# Side-chain changes in a minibinder against Cas2

The target was the CRISPR-associated endoribonuclease Cas2 from Fusobacterium, and the starting design was a helical minibinder of 77 residues. All structures and changes in binding described here were computed, not measured.

Target sequence: MKIIVTYDIIKNKIRGEIADILFFYGLLRVQNSVFFGDIKKRKIKNLVKRIKSIELEEEDSIYIFKVCEKDFKNINFFGKSINLYYIEEDFIFI

Starting design: SEEERQAQLALLRSFLGALYPALDYIRERRAELDEKAIGNYGSPEYIRKKRAIDRLLANLERHERTAIEQVRRLEAQ

A model of the two together, with the target as the first chain:
């Protein structure tokens, strides 16, 4: 399954840690703060858990988009400013 | 190299193909937020949600433009 990850992270150290995690999960860098690629469904939960273990700043944000052939419905936000969840079957807007 | 160029084109085209339906969906949710919030546009909850979605859209639209420019450059070689 394909995902898009984009982020807006202020501190260079934290930004580097996020990029390293995304490379470890086999994603490809499309732009400076945009990763895209194939990931096994089971590994997405581990990726999210790993990202959540990083202490983000108030202004930091990370967006993870699950892409499927029929519908694009999964959007996850990580950061202190908001939590916006978009589940494949249900949309949760916060 | 030509192999790297073609791989990058394939990546960018696949990315844009995933991005377009995501943008459409998020724009639809953005319109719904305003519709549901009629008369309550001053609420902290609405302001937070609007700011979050608008920031997300601006981010993705920026990446869309950059990816399109990169495809054009690579195709012109």
């Amino acid at each position: 399954m394909k995902i898009i990850v984009t982020y807006d992270i202020i501190k260079n150290k934290i930004r580097g840690e996020i990029a390293d995690i995304l490379f470890f999960y086999g994603l490809l860098r499309v732009q400076n703060s945009v990763f895209f690629g194939d990931i096994k469904k089971r590994k997405i939960k581990n990726l999210v858990k790993r990202i959540k273990s990083i202490e983000l700043e108030e202004e930091d944000s990370i967006y993870i988009f699950k892409v499927c052939e029929k519908d694009f419905k999964n959007i996850n936000f990580f950061g202190k400013s908001i939590n916006l969840y978009y589940i494949e079957e249900d949309f949760i807007f916060i | 190299s030509e192999e790297e160029r073609q791989a990058q084109l394939a990546l960018l085209r696949s990315f844009l193909g995933a991005l377009y339906p995501a943008l459409d969906y998020i724009r639809e949710r953005r319109a719904e937020l305003d519709e549901k919030a009629i008369g309550n546009y001053g609420s902290p909850e609405y302001i937070r949600k609007k700011r979050a979605i608008d920031r997300l859209l601006a981010n993705l639209e920026r990446h869309e433009r950059t990816a399109i420019e990169q495809v054009r450059r690579l195709e012109a070689q």

The binder laid two helices across the target's β-strands. From helix 1, Leu11, Ser14, Phe15 and Ala18 covered a hydrophobic patch formed by target Ile4, Leu28, Val30, Val34, Phe36 and Val67. From helix 2, Leu56 and Leu60 rested on target Phe65, while binder Asn59, His63 and Thr66 met a more polar region around target Thr6 and Gln31.

Each design was made from, and compared with, the best one so far, called the parent. A higher rank means better predicted binding.

## 1. Ile26Val

Ile26Val ranked far higher than the start and became the parent. In helix 1, isoleucine had only grazed target Phe65, whereas valine, one carbon smaller, packed against it. Binder Leu19 gained contact with target Ile4, and binder Ala22 with Phe65, although binder Tyr25 left target Phe91. The shorter side chain probably let the helix seat better.

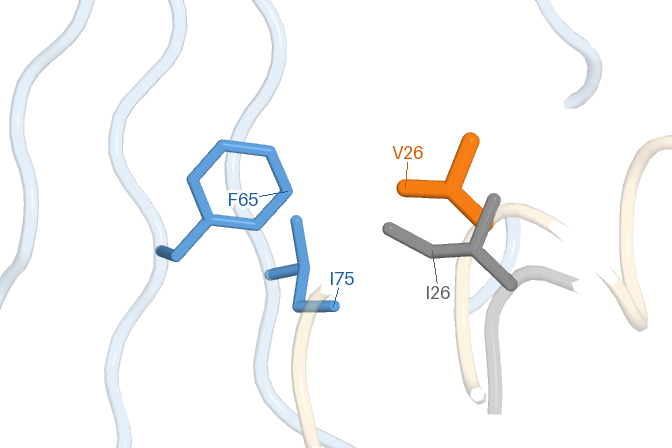
Ile26Val, with the old side chain gray, the new one orange, and target Phe65 and Ile75 blue. Only one of the repeated predictions is pictured each time, with dashes for its possible hydrogen bonds; the text goes by what most predictions agree on, which may be fewer bonds.

## 2. Val26Phe

With Val26Phe, the design ranked far lower. The ring touched target Phe65 and Ile75, but the binder moved, taking its Leu19 off target Ile4 and its Leu56 off Phe65. Bulk here seems to cost packing elsewhere, and valine stayed.

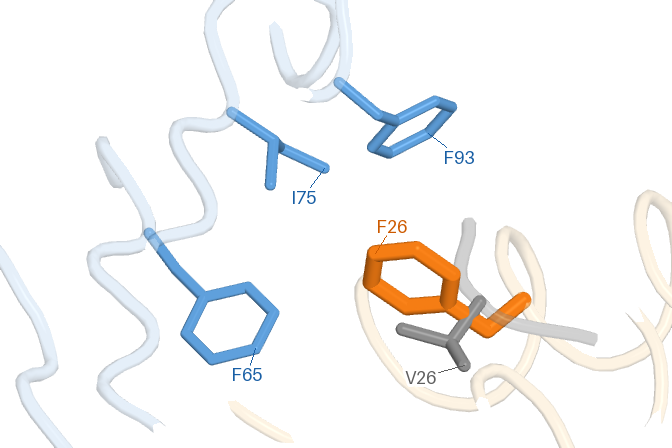
Val26Phe beside target Phe65, Ile75 and Phe93.

## 3. Leu19Lys and Glu32Val

Together, Leu19Lys and Glu32Val ranked far below the parent, and the binder could not be placed reliably. In the parent's first helix, Leu19 had lain against target Ile4, while Glu32 had no consistent partner. Burying a charge at position 19 is the likelier cause, though the mutations were not separated.

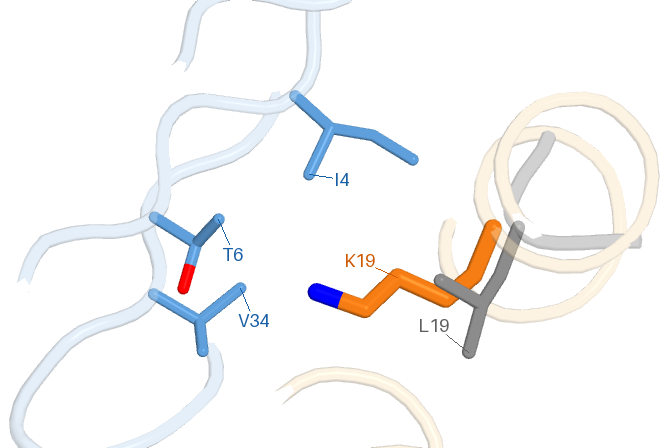
Leu19Lys overlaid on the parent's pose, near target Ile4, Thr6 and Val34.

## 4. Leu11Phe

Leu11Phe ranked about level with the parent and was set aside. The binder shifted, but this helix 1 position still met target Leu28, Val30 and Phe36. That nonpolar patch apparently accepted either an aliphatic or an aromatic side chain.

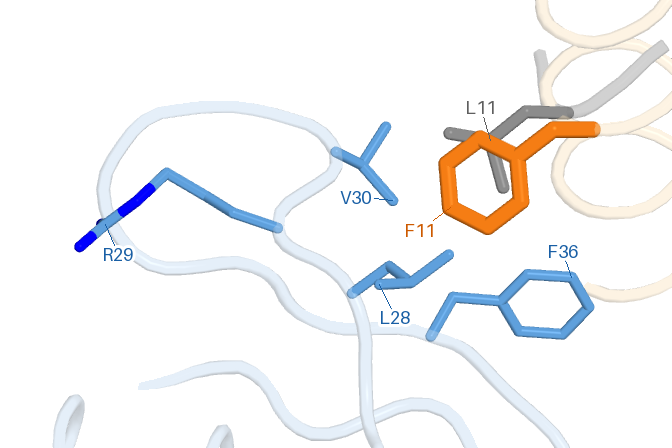
Leu11Phe among target Leu28, Arg29, Val30 and Phe36.

## 5. Leu11Phe and His63Ala

Pairing Leu11Phe with His63Ala gave a design that ranked higher, and both mutations were carried forward. Phe11 kept leucine's partners. In helix 2, Ala63 gave up histidine's hydrogen bonds to target Gln31 but still packed against Gln31 and Val34. As the binder resettled, its Asn59 hydrogen-bonded to target Thr6, its Thr66 did so to Gln31, and its Arg62 leaned on Gln31. Binder Pro21 parted from target Phe72.

Since Leu11Phe alone had changed little, the comparison points to His63Ala, which may have made room for its neighbours to engage the target.

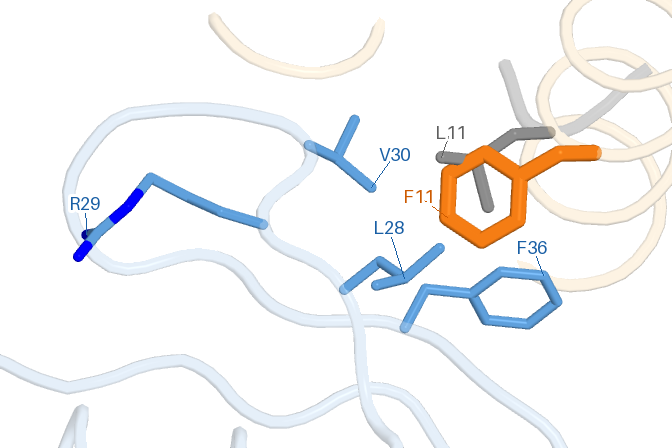
Leu11Phe in the double mutant, with target Leu28, Arg29, Val30 and Phe36.

## 6. Ala22Val

Ala22Val ranked higher, making this design the new parent. Like alanine, valine lay against target Phe65, and its two extra methyl groups plausibly filled the space between helix 1 and the ring better. The binder moved, and its Ala18 lost contact with target Ile4.

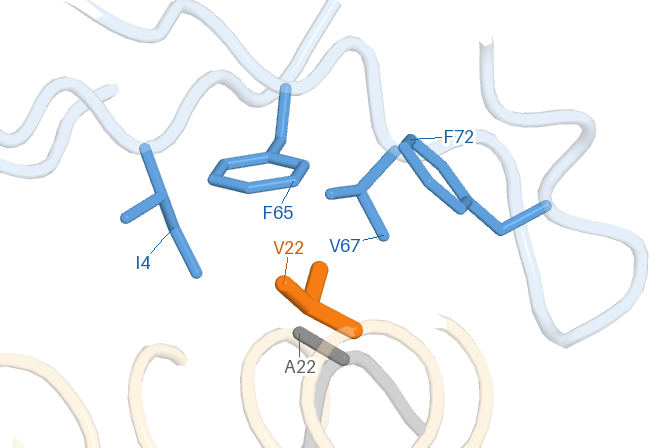
Ala22Val near target Ile4, Phe65, Val67 and Phe72.

## 7. Leu56Ile

Leu56Ile left the rank essentially unchanged and was not kept. In a shifted pose, this helix 2 residue retained target Tyr63 but exchanged Phe65 for Thr6 and Tyr7, apparently an even trade.

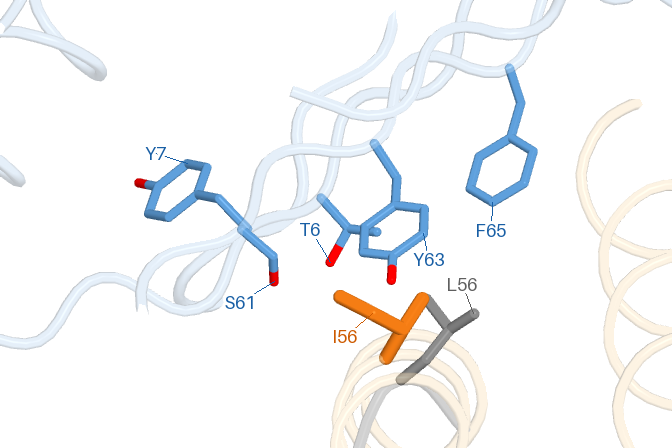
Leu56Ile with target Thr6, Tyr7, Tyr63 and Phe65.

## 8. Phe15Asp and Arg55Lys

The design carrying Phe15Asp and Arg55Lys ranked far lower, with no dependable binding geometry. Phe15 had spanned target Ile4, Val30, Val34 and Phe36, and Arg55 in helix 2 had formed a salt bridge with target Asp8. Lysine preserves the positive charge, so suspicion falls on placing a carboxylate in the hydrophobic patch, though this pair cannot establish that.

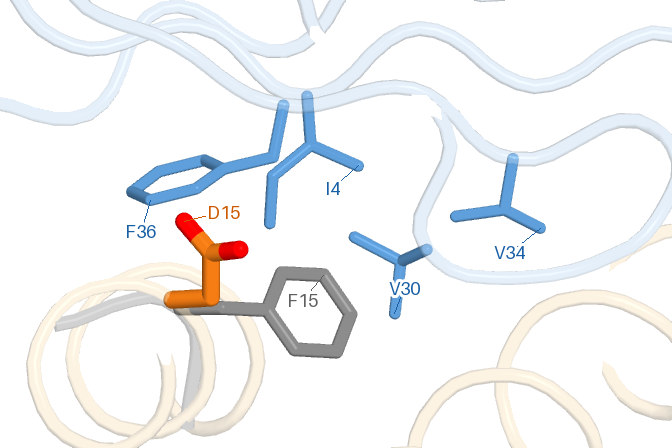
Phe15Asp superimposed on the parent's pose, amid target Ile4, Val30, Val34 and Phe36.

## 9. Leu60Val

Leu60Val ranked lower. Leucine had reached from helix 2 to target Thr6, but valine made no lasting contact, probably because it was too short. The binder moved, and its Asn59 lost the hydrogen bond to Thr6, while its Tyr25 picked up target Phe91.

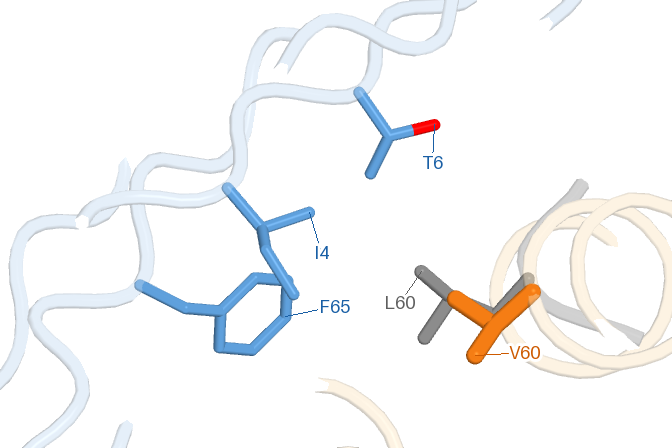
Leu60Val near target Ile4, Thr6 and Phe65.

## 10. Tyr25Phe

Tyr25Phe roughly tied with the parent, which was retained. Removing the hydroxyl ended a hydrogen bond from helix 1 to the backbone of target Ile75, and the ring moved from Ile75 to target Phe77 and Ile82. Binder Pro21 now touched Ile75, while binder Asn59 lost its bond to target Thr6. New packing may have offset the lost bonds.

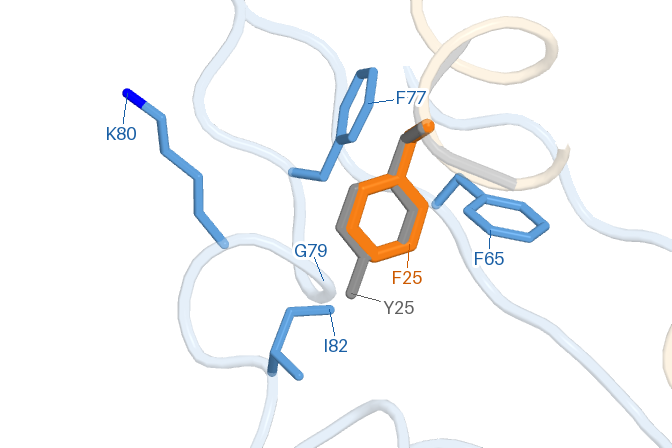
Tyr25Phe with the parent laid onto the new pose, near target Phe65, Phe77 and Ile82.

## 11. Arg48Leu

Arg48Leu made no real difference to the rank and was dropped. Although the pose changed, neither side chain at this helix 2 position engaged the target consistently.

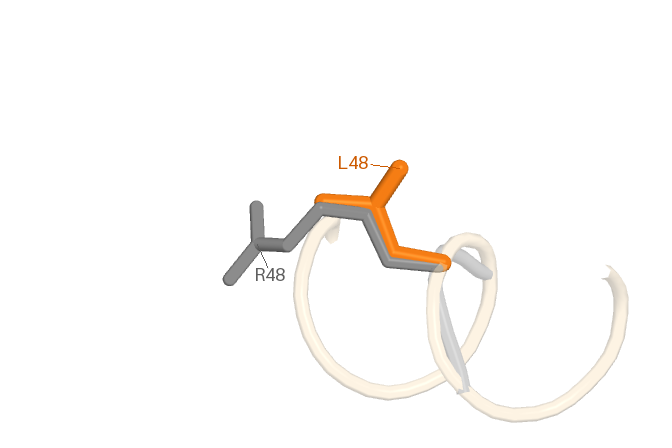
Arg48Leu with the parent laid onto the new pose, and no target residue near enough to draw.

## 12. Phe15Ala and Tyr25Gln

Combining Phe15Ala with Tyr25Gln sent the design far down the ranking and left its placement uncertain. Helix 1 lost both the ring that had covered target Ile4, Val30, Val34 and Phe36 and the tyrosine that had held target Ile75. A cavity at position 15 is a plausible cause, but either loss could have contributed.

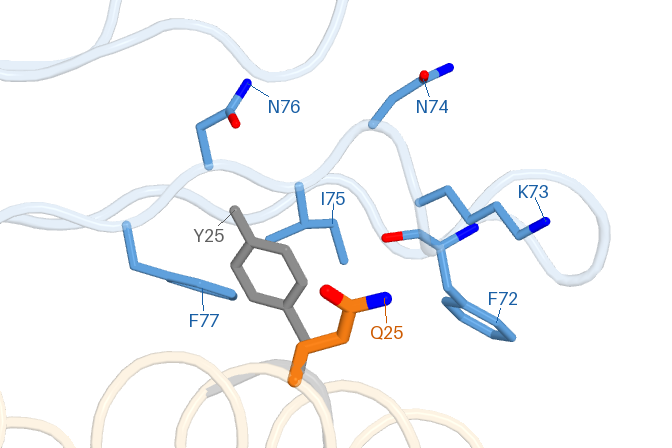
Tyr25Gln alongside target Phe72, Asn74, Ile75 and Phe77.

## 13. Ala52Thr and Ala63Gly

Ala52Thr with Ala63Gly ranked on a par with the parent, and neither was adopted. The binder shifted, and in helix 2 Thr52 met target Phe77, where alanine had only brushed target Tyr63. Gly63 lost alanine's packing against target Gln31 and Val34, merely skimming Val30 and Gln31. The effects may have cancelled, or both may have been small.

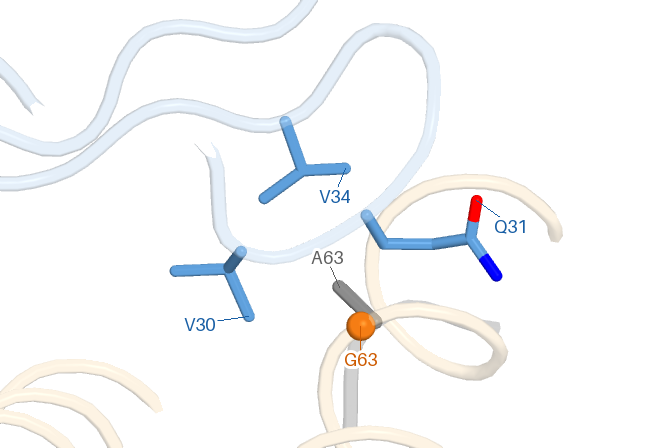
Ala63Gly facing target Val30, Gln31 and Val34.

## 14. Phe15Gln

Phe15Gln ranked far lower, and no trustworthy pose emerged. This mutation isolated position 15. A polar amide is presumably a poor substitute for a broad ring against target Ile4, Val30, Val34 and Phe36, and lost hydrophobic packing would also fit the aspartate and alanine designs.

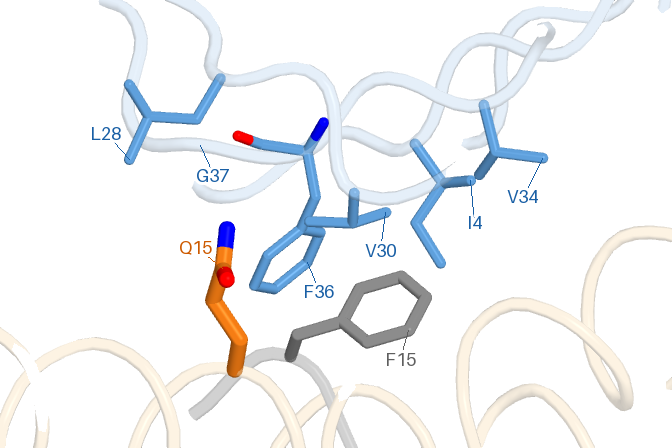
Phe15Gln surrounded by target Ile4, Leu28, Val30, Val34 and Phe36.

## 15. Val22Leu and Ala63Asn

With Val22Leu and Ala63Asn, the design fell far below the parent and had no well-defined position on the target. Leucine may have crowded target Phe65, where valine had fitted, or asparagine may have been awkward against target Gln31 and Val34. Neither was tested alone.

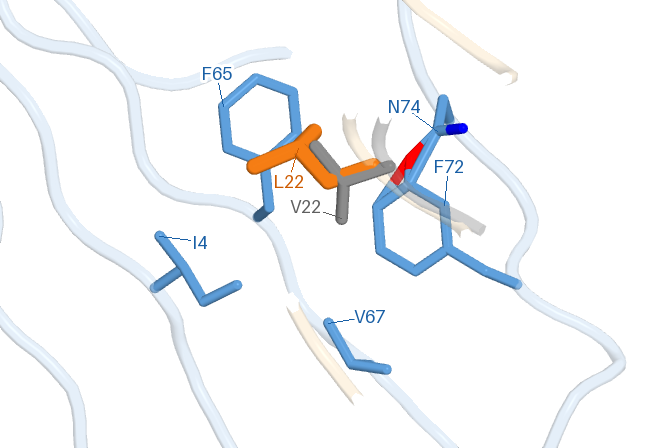
Val22Leu overlaid on the parent's pose, near target Ile4, Phe65, Val67 and Phe72.

## 16. Arg48Phe

Arg48Phe ranked much like the parent, so arginine stayed. In an altered pose, the ring reached target Ile82, whereas arginine had lacked a regular partner. This added contact brought no clear predicted benefit.

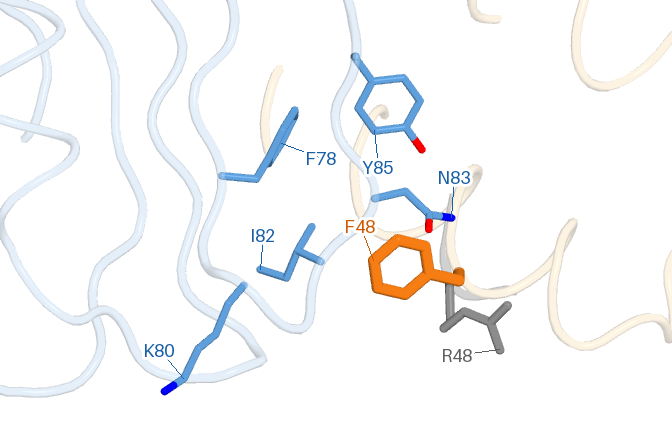
Arg48Phe near target Phe78, Ile82 and Tyr85.

## 17. Tyr25His

The rank held about steady with Tyr25His, which was not carried forward. The binder moved, and histidine found no stable replacement for tyrosine's packing and hydrogen bond with target Ile75. As with Tyr25Phe, those interactions appeared dispensable.

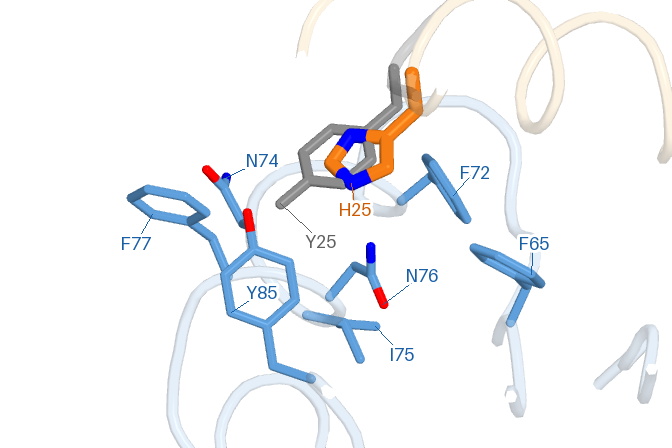
Tyr25His near target Phe65, Phe72, Ile75 and Phe77.

## 18. Leu19Tyr

Leu19Tyr ranked far lower. Tyrosine still touched target Ile4, but the binder was displaced and its Asn59 lost the hydrogen bond to target Thr6. Tyr25Phe had lost that bond without penalty, so a large, polar-tipped ring in a tight nonpolar space is the likelier explanation.

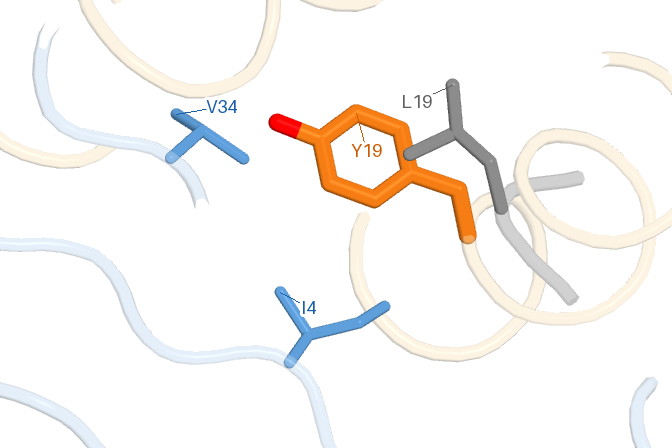
Leu19Tyr beside target Ile4 and Val34.

## What this target wants from a binder

The best overall was design 6, carrying Leu11Phe, Ala22Val, Ile26Val and His63Ala. It ranked far higher than the start, and its interface was predicted with confidence.

Final sequence: SEEERQAQLAFLRSFLGALYPVLDYVRERRAELDEKAIGNYGSPEYIRKKRAIDRLLANLERAERTAIEQVRRLEAQ

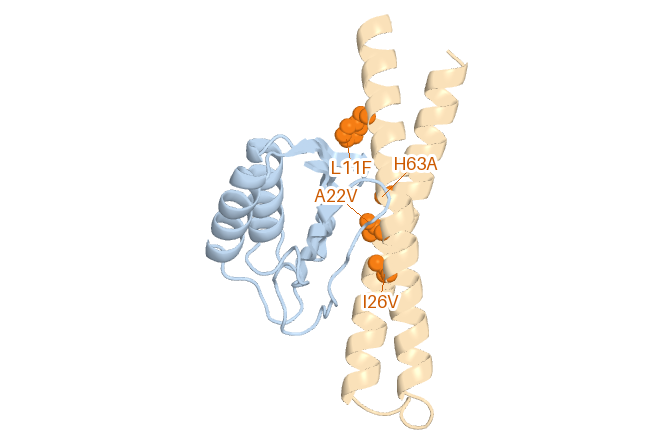
The final complex, with the target pale blue, the binder pale orange and side chains that differ from the start as orange spheres.

The predictions favor a closely fitted hydrophobic face on helix 1. Binder Phe15 covered target Ile4, Val30, Val34 and Phe36, flanked by binder Leu19 and by phenylalanine or leucine at position 11. Against target Phe65, valine was preferred at binder positions 22 and 26.

On helix 2, they favor leucine or isoleucine at 56, leucine's reach at 60, and a small residue at 63. Around these, binder Arg55, Asn59 and Thr66 made polar contacts with target Asp8, Thr6 and Gln31, respectively, though none was mutated alone. Binder position 48 tolerated both replacements, and position 25 accepted other rings.

The predictions argue against giving up the hydrophobic ring at binder position 15, adding a bulky ring at 19 or 26, or shortening 60. Less certainly, because the mutations came in pairs, they also disfavor a charge at 19 and enlarging 22 and 63 beyond valine and alanine.